Designing a minibinder against a phosphomevalonate dehydratase small subunit-like domain

The target is a bacterial phosphomevalonate dehydratase small subunit-like domain-containing protein.

Target sequence: MNKIIIKGRPTMGGIAEGAAMVCPDSISGNSGGLGDLNGVVAERGNAAKGQSIKDKILVLPCSKGSTGFSAHCKSAQLMGMGPKGWILTKIDSRLGVAVASLNIPAVSDFEEVDPVEIIKDGDWVKVNGNTGIIEITRK

Starting binder: SLSEEEKQRILNEEFARVIRLYKEDPDPDQEEVDDFIDLMEKAVKKFPDDKTMKELLEEAKKLQ

Structure prediction before any mutation:
Amino acid sequence: MNKIIIKGRPTMGGIAEGAAMVCPDSISGNSGGLGDLNGVVAERGNAAKGQSIKDKILVLPCSKGSTGFSAHCKSAQLMGMGPKGWILTKIDSRLGVAVASLNIPAVSDFEEVDPVEIIKDGDWVKVNGNTGIIEITRK
Amino acid sequence: SLSEEEKQRILNEEFARVIRLYKEDPDPDQEEVDDFIDLMEKAVKKFPDDKTMKELLEEAKKLQ
Repeated sequence: MNKIIIKGRPTMGGIAEGAAMVCPDSISGNSGGLGDLNGVVAERGNAAKGQSIKDKILVLPCSKGSTGFSAHCKSAQLMGMGPKGWILTKIDSRLGVAVASLNIPAVSDFEEVDPVEIIKDGDWVKVNGNTGIIEITRK
Repeated sequence: SLSEEEKQRILNEEFARVIRLYKEDPDPDQEEVDDFIDLMEKAVKKFPDDKTMKELLEEAKKLQ
């Protein structure tokens, strides 16, 4: 089993682990957003359409600028369909609102590597939001 | 775990915050507003006895 270690900025405290959901085109609250409170990507034209965020470690490059993004994420979380943690190449204002609202572990603003390019969809990932350490386990 | 009433209260706080953000935007993207209202309509259908949520939905519709 190979472990890959990367480090970013501690953004929201706590430790979470789960399967990575890597979205190179990000996700948004636009064009269908996250569906009917169920955390399933409904955004038209998104390669992740049809995938559930439930219990995933979301790996995103940045937001798509949607003001309503946090409401989509929080709705899913309250229905038990929310993610476990965030790995964000760059945190912007829309992602910041969602991170604060969901209050789950987050690491962001990676300077040396792009987590969207390093992490493969389905990798097992441990996010330490207290230290900024990401442990990636690949078979 | 949160009671259904606590979930509804927290969700209403989130909706109210997003409505305020849209009100502060002098030129909001109308497709975004429509998607947010669609989300709220689904939430009202799930919690049909939540009068606060219905009032918030009516406020959100004024953004359209």

Every structure and every effect on binding described here is a computer prediction, not a measurement.

What happens with D38→R, which reverses a charge in the binder's second helix at a position with no steady hold on the target? The variant ranks higher and becomes the running best. R38 finds no lasting partner either. The binder's K42 now touches target L37, and its Y22 loses a hydrogen bond to the backbone of target G68. These contacts do not clearly explain the gain.

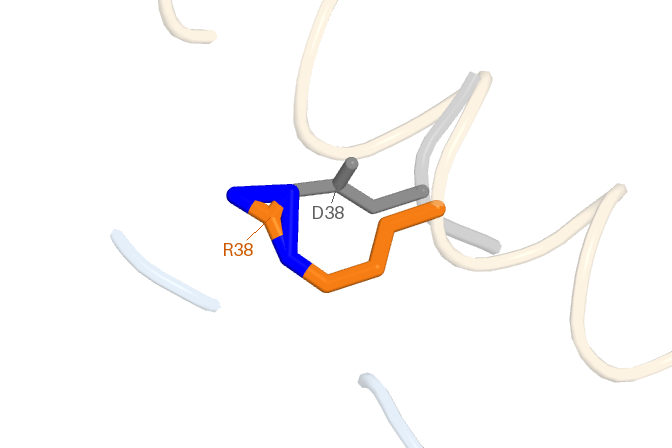
D38→R, with the old side chain gray and the new one orange; target residues are blue in the close-ups, but none is near enough to be drawn here. Only one of the repeated predictions is pictured each time, with dashes for its possible hydrogen bonds; the text follows the consensus of the predictions, so the two can differ.

The binder's K42, also in the second helix, lies against target D36 and L37 and forms a salt bridge with D36. What does K42→L do? The ranking is about the same, so K42 stays. Leucine touches both target residues but cannot make the bridge. The binder's R38 now pairs with D36, which may make up for the loss.

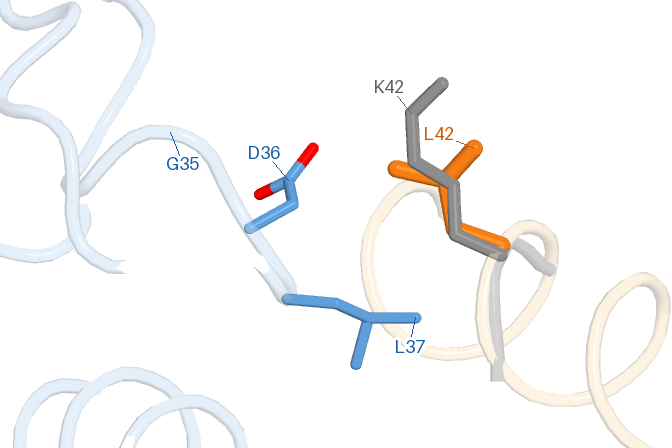
K42→L beside target G35, D36 and L37.

How about E32→Q, at a second-helix glutamate that rests on the target's loop residues N30 and S66 and hydrogen-bonds to the backbone of T67? This variant ranks lower. Glutamine keeps the N30 and S66 contacts but loses the hydrogen bond, and the binder's E31 slips off target S31. Since the two side chains have nearly the same shape, the missing charge is a likely cause.

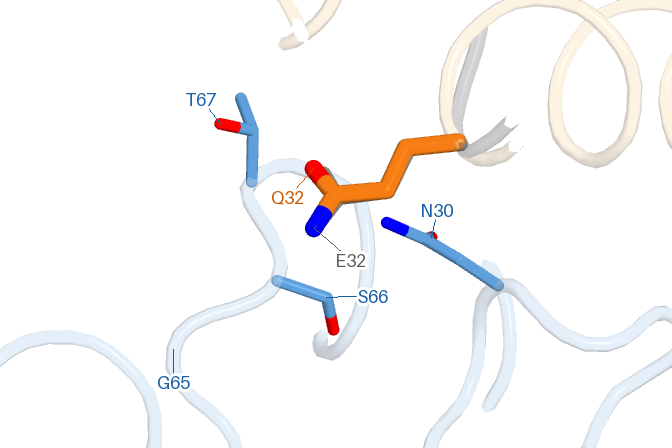
E32→Q with target N30, G65, S66 and T67.

What if that glutamate is shortened by E32→D, while L21→E replaces a first-helix leucine that touches target T67? The pair ranks higher, and both edits join the running best. E21 forms a salt bridge with target R94, and D32 hydrogen-bonds to target S66 as well as the T67 backbone. The binder's Y22 also regains its bond to target G68. Either the new charge pair or the shorter acid's fit could be helping, but neither edit is tested alone.

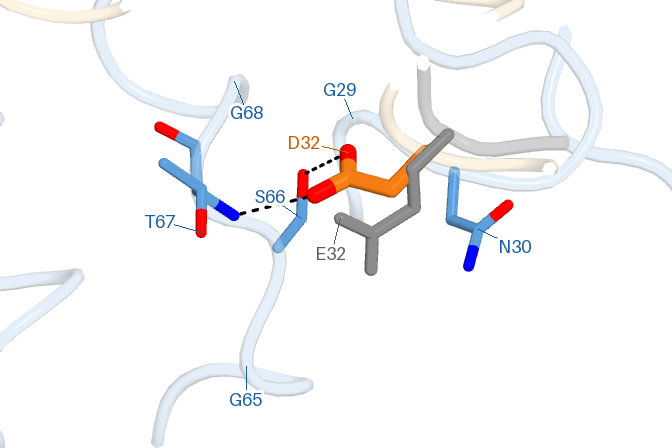
E32→D near target N30, S66, T67 and G68.

In the first helix, the binder's E14 hydrogen-bonds to target S70, S101 and the A71 backbone, and lies against K74. How does E14→Y fare? It ranks far lower. The tyrosine sits against target K74 and L78 without those hydrogen bonds, the whole binder shifts, and its E21 parts from target R94. The ring is probably too bulky for this spot.

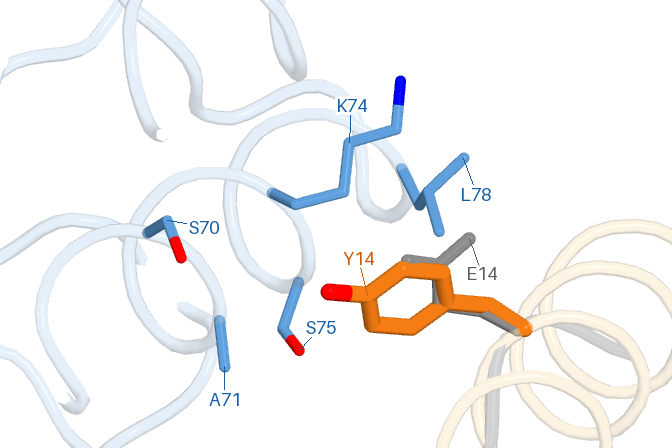
E14→Y, with the old binder laid onto the new pose, near target S70, A71, K74, S75 and L78.

The binder's D29, in the loop between its first two helices, hydrogen-bonds to target N30. What comes of D29→E? The design ranks lower. E29 only grazes N30, and the binder's F15 and Y22 lose their contacts with target A71 and G68. The charge is unchanged, so the extra length likely puts the acid out of position.

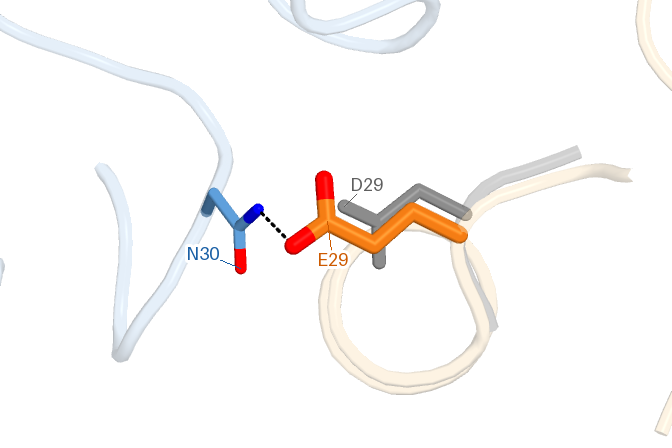
D29→E next to target N30.

What about D32→N, an amide in place of the binder acid that bonds to target S66 and T67? It ranks far below the running best. N32 touches target N30 but makes neither hydrogen bond, and the binder's E14 loses contacts with target S70 and A71. Asparagine is about the size of aspartate, which again points to charge.

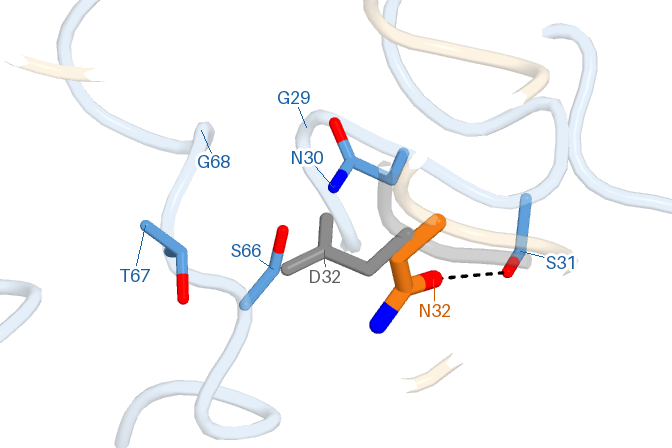
D32→N among target N30, S31, S66 and T67.

The binder's V18 touches target T67, and its E21 pairs with target R94. What follows from making V18→N and E21→Y together in the first helix? The ranking holds about level, and neither edit is kept. N18 only brushes the target's T67, G68, S70 and A71, while Y21 gives up the salt bridge to lie against target T67 and V97. The ring's contact may substitute for the bridge, though the two effects cannot be separated.

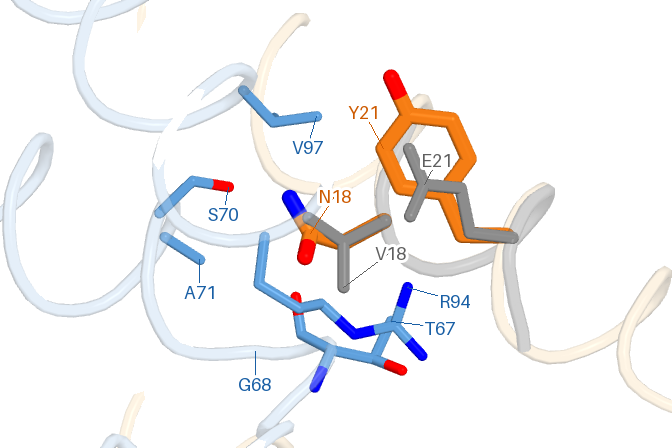
V18→N and E21→Y with target T67, G68, S70, A71, R94 and V97.

From the second helix, the binder's L39 nestles among target L37, A71 and H72. What is the effect of L39→R? The variant ranks far lower. No reliable bound arrangement is predicted, so there are no new contacts to read. A long, charged side chain is presumably hard to bury in this largely nonpolar pocket.

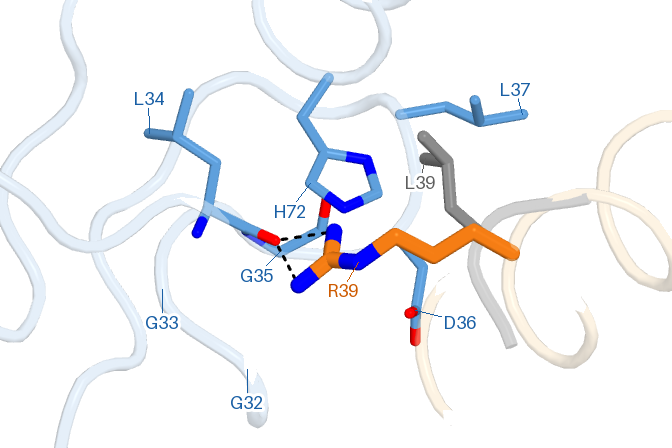
L39→R near target L34, G35, D36, L37 and H72.

How does D32→Q compare, putting a longer, neutral group where the binder's aspartate bonds to target S66 and T67? It ranks much lower. Q32 keeps the bond to the T67 backbone but only touches S66, and the binder's E14 again loses contacts with target S70 and A71. Evidently that backbone bond is not enough on its own.

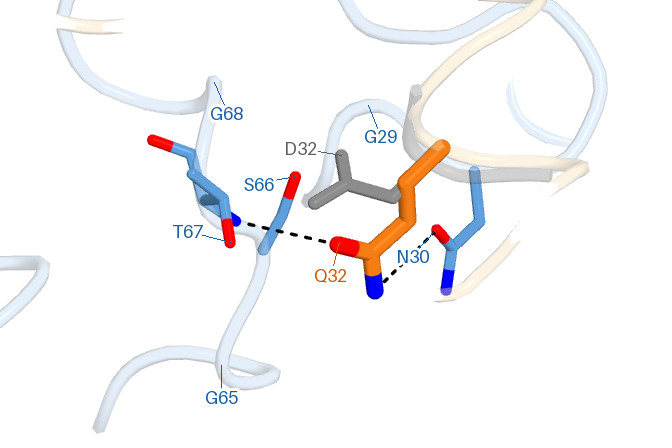
D32→Q with target N30, G65, S66 and T67.

And D32→R, which sets a positive charge against the same target loop? This also ranks far lower. Arginine reaches the backbone of target K64 and G65, but the hydrogen bonds to S66 and T67 are gone, and the binder's E14 loses the same contacts as before. Every non-acidic residue tried here ranks lower, suggesting that the loop favors a carboxylate, a strong acceptor for its hydroxyl and backbone NH groups.

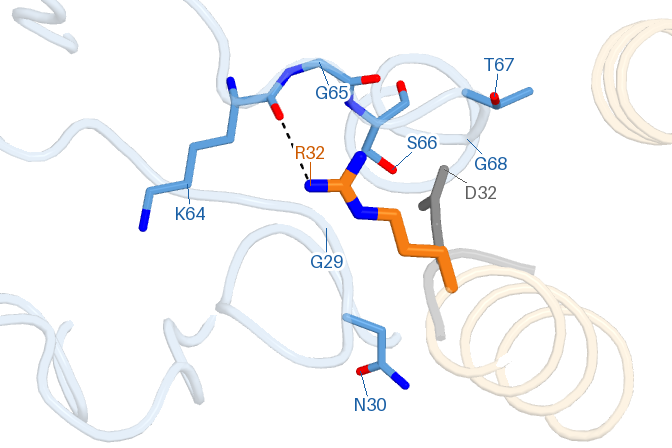
D32→R with target K64, G65, S66 and T67.

What does E14→A do, trimming the binder side chain that bonds to target S70, S101 and A71? The ranking is essentially unchanged, and E14 stays. Alanine keeps only a contact with target K74. The glutamate's hydrogen bonds seem to add little overall, perhaps because they merely replace bonds to water. That supports bulk as the trouble with tyrosine, and suggests that E14's lost contacts are not why the position 32 variants suffer.

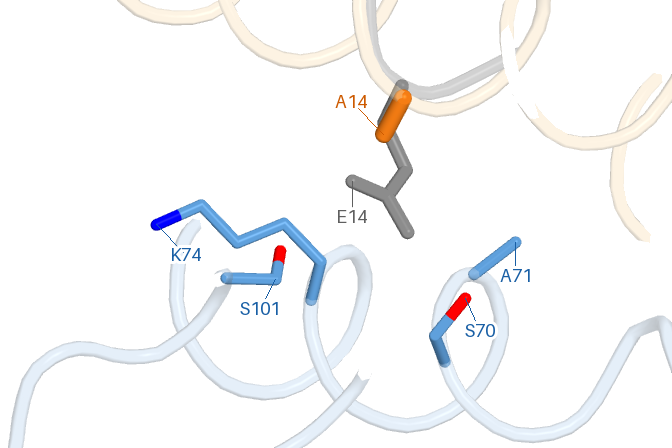
E14→A facing target S70, A71, K74 and S101.

The binder's L11, in the first helix, lies against S75 and L78 on a target helix. Where does L11→N land? It ranks far lower. N11 hydrogen-bonds to S75 and still touches L78, but the binder's F15, V18 and E31 lose contacts with target A71, T67 and N30. A polar bond is probably a poor exchange for leucine's nonpolar surface here.

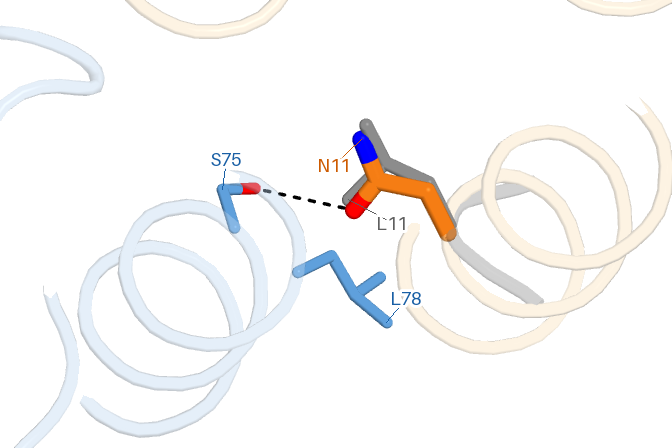
L11→N beside target S75 and L78.

Next door, the binder's I10 also touches target L78, so what about I10→V? It ranks about even with the running best and is not carried forward. Valine keeps the L78 contact, so isoleucine's extra carbon appears to matter little.

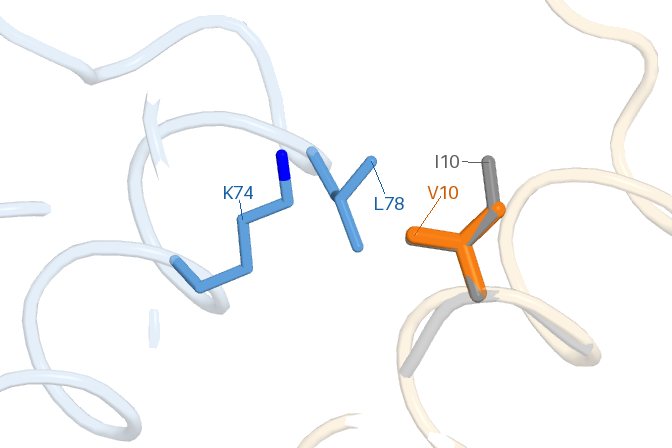
I10→V near target K74 and L78.

What does L39→M bring, placing a flexible nonpolar chain where the binder's leucine meets target L37, A71 and H72? The design ranks far lower. Methionine keeps A71 and H72 but loses L37, and the binder's E14, F15 and Y22 each give up a target contact. Taken with the arginine result, this suggests that the pocket needs leucine's branched shape as well as its nonpolar character.

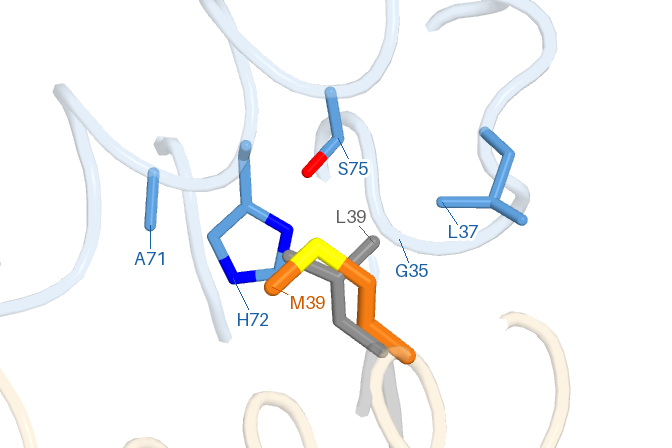
L39→M among target G35, L37, A71, H72 and S75.

The binder's D35, in the second helix, rests on target N30 and S31 and hydrogen-bonds to the backbone of S31 and G32. How does D35→S turn out? It ranks higher and becomes the running best. Serine keeps both backbone bonds and lies against target N30 and G32, while the backbone of the binder's D32 gains a bond to N30. The binder's F15 and E31 lose contacts with target A71 and N30. A small hydroxyl may suit this glycine-rich loop because it makes the bonds without burying a charge.

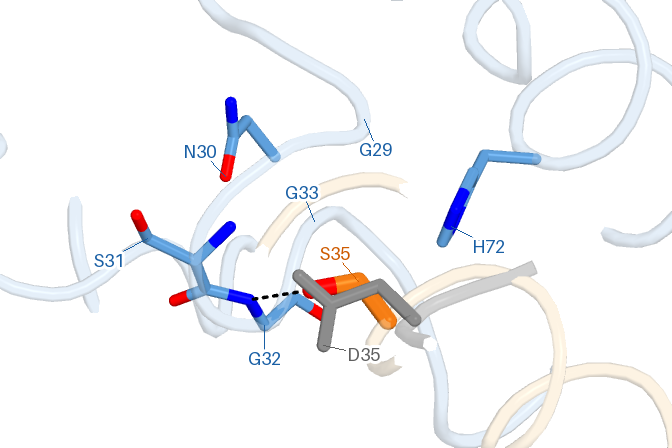
D35→S against target N30, S31, G32 and G33.

This variant is the best overall. It carries L21→E, E32→D, D35→S and D38→R, ranks far higher than the start, and has a confidently predicted interface.

Final binder: SLSEEEKQRILNEEFARVIREYKEDPDPDQEDVDSFIRLMEKAVKKFPDDKTMKELLEEAKKLQ

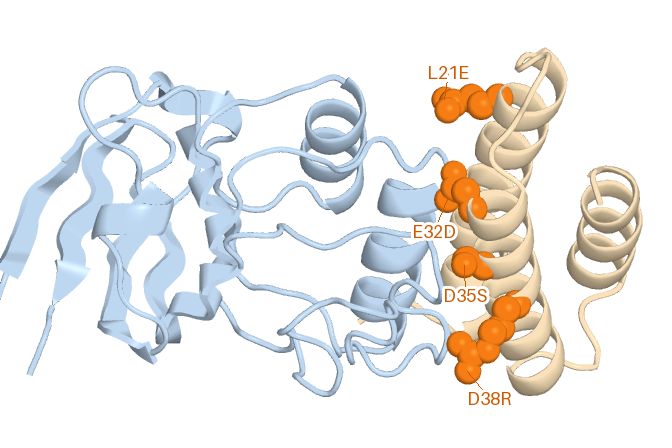
The final complex, with the target pale blue, the binder pale orange and the side chains that differ from the start as orange spheres.

The predictions favor a binder with two nonpolar anchors: leucine at position 39, among target L37, A71 and H72, and leucine at 11, against target S75 and L78. Along the target's loops they favor short polar side chains, with aspartate at binder position 32 for S66 and T67, aspartate at 29 for N30, and serine at 35 for the S31 and G32 backbone. Glutamate at binder position 21 pairs with target R94, though its separate worth is unknown, and arginine at 38 is favored without any steady contact.

There is more freedom at binder positions 10, 14 and 42, where valine, alanine and leucine, respectively, leave the ranking about the same. The predictions argue against a non-acidic residue at 32, a longer acid at 29, a bulky ring at 14, a polar residue at 11, and either a charge or an unbranched chain at 39.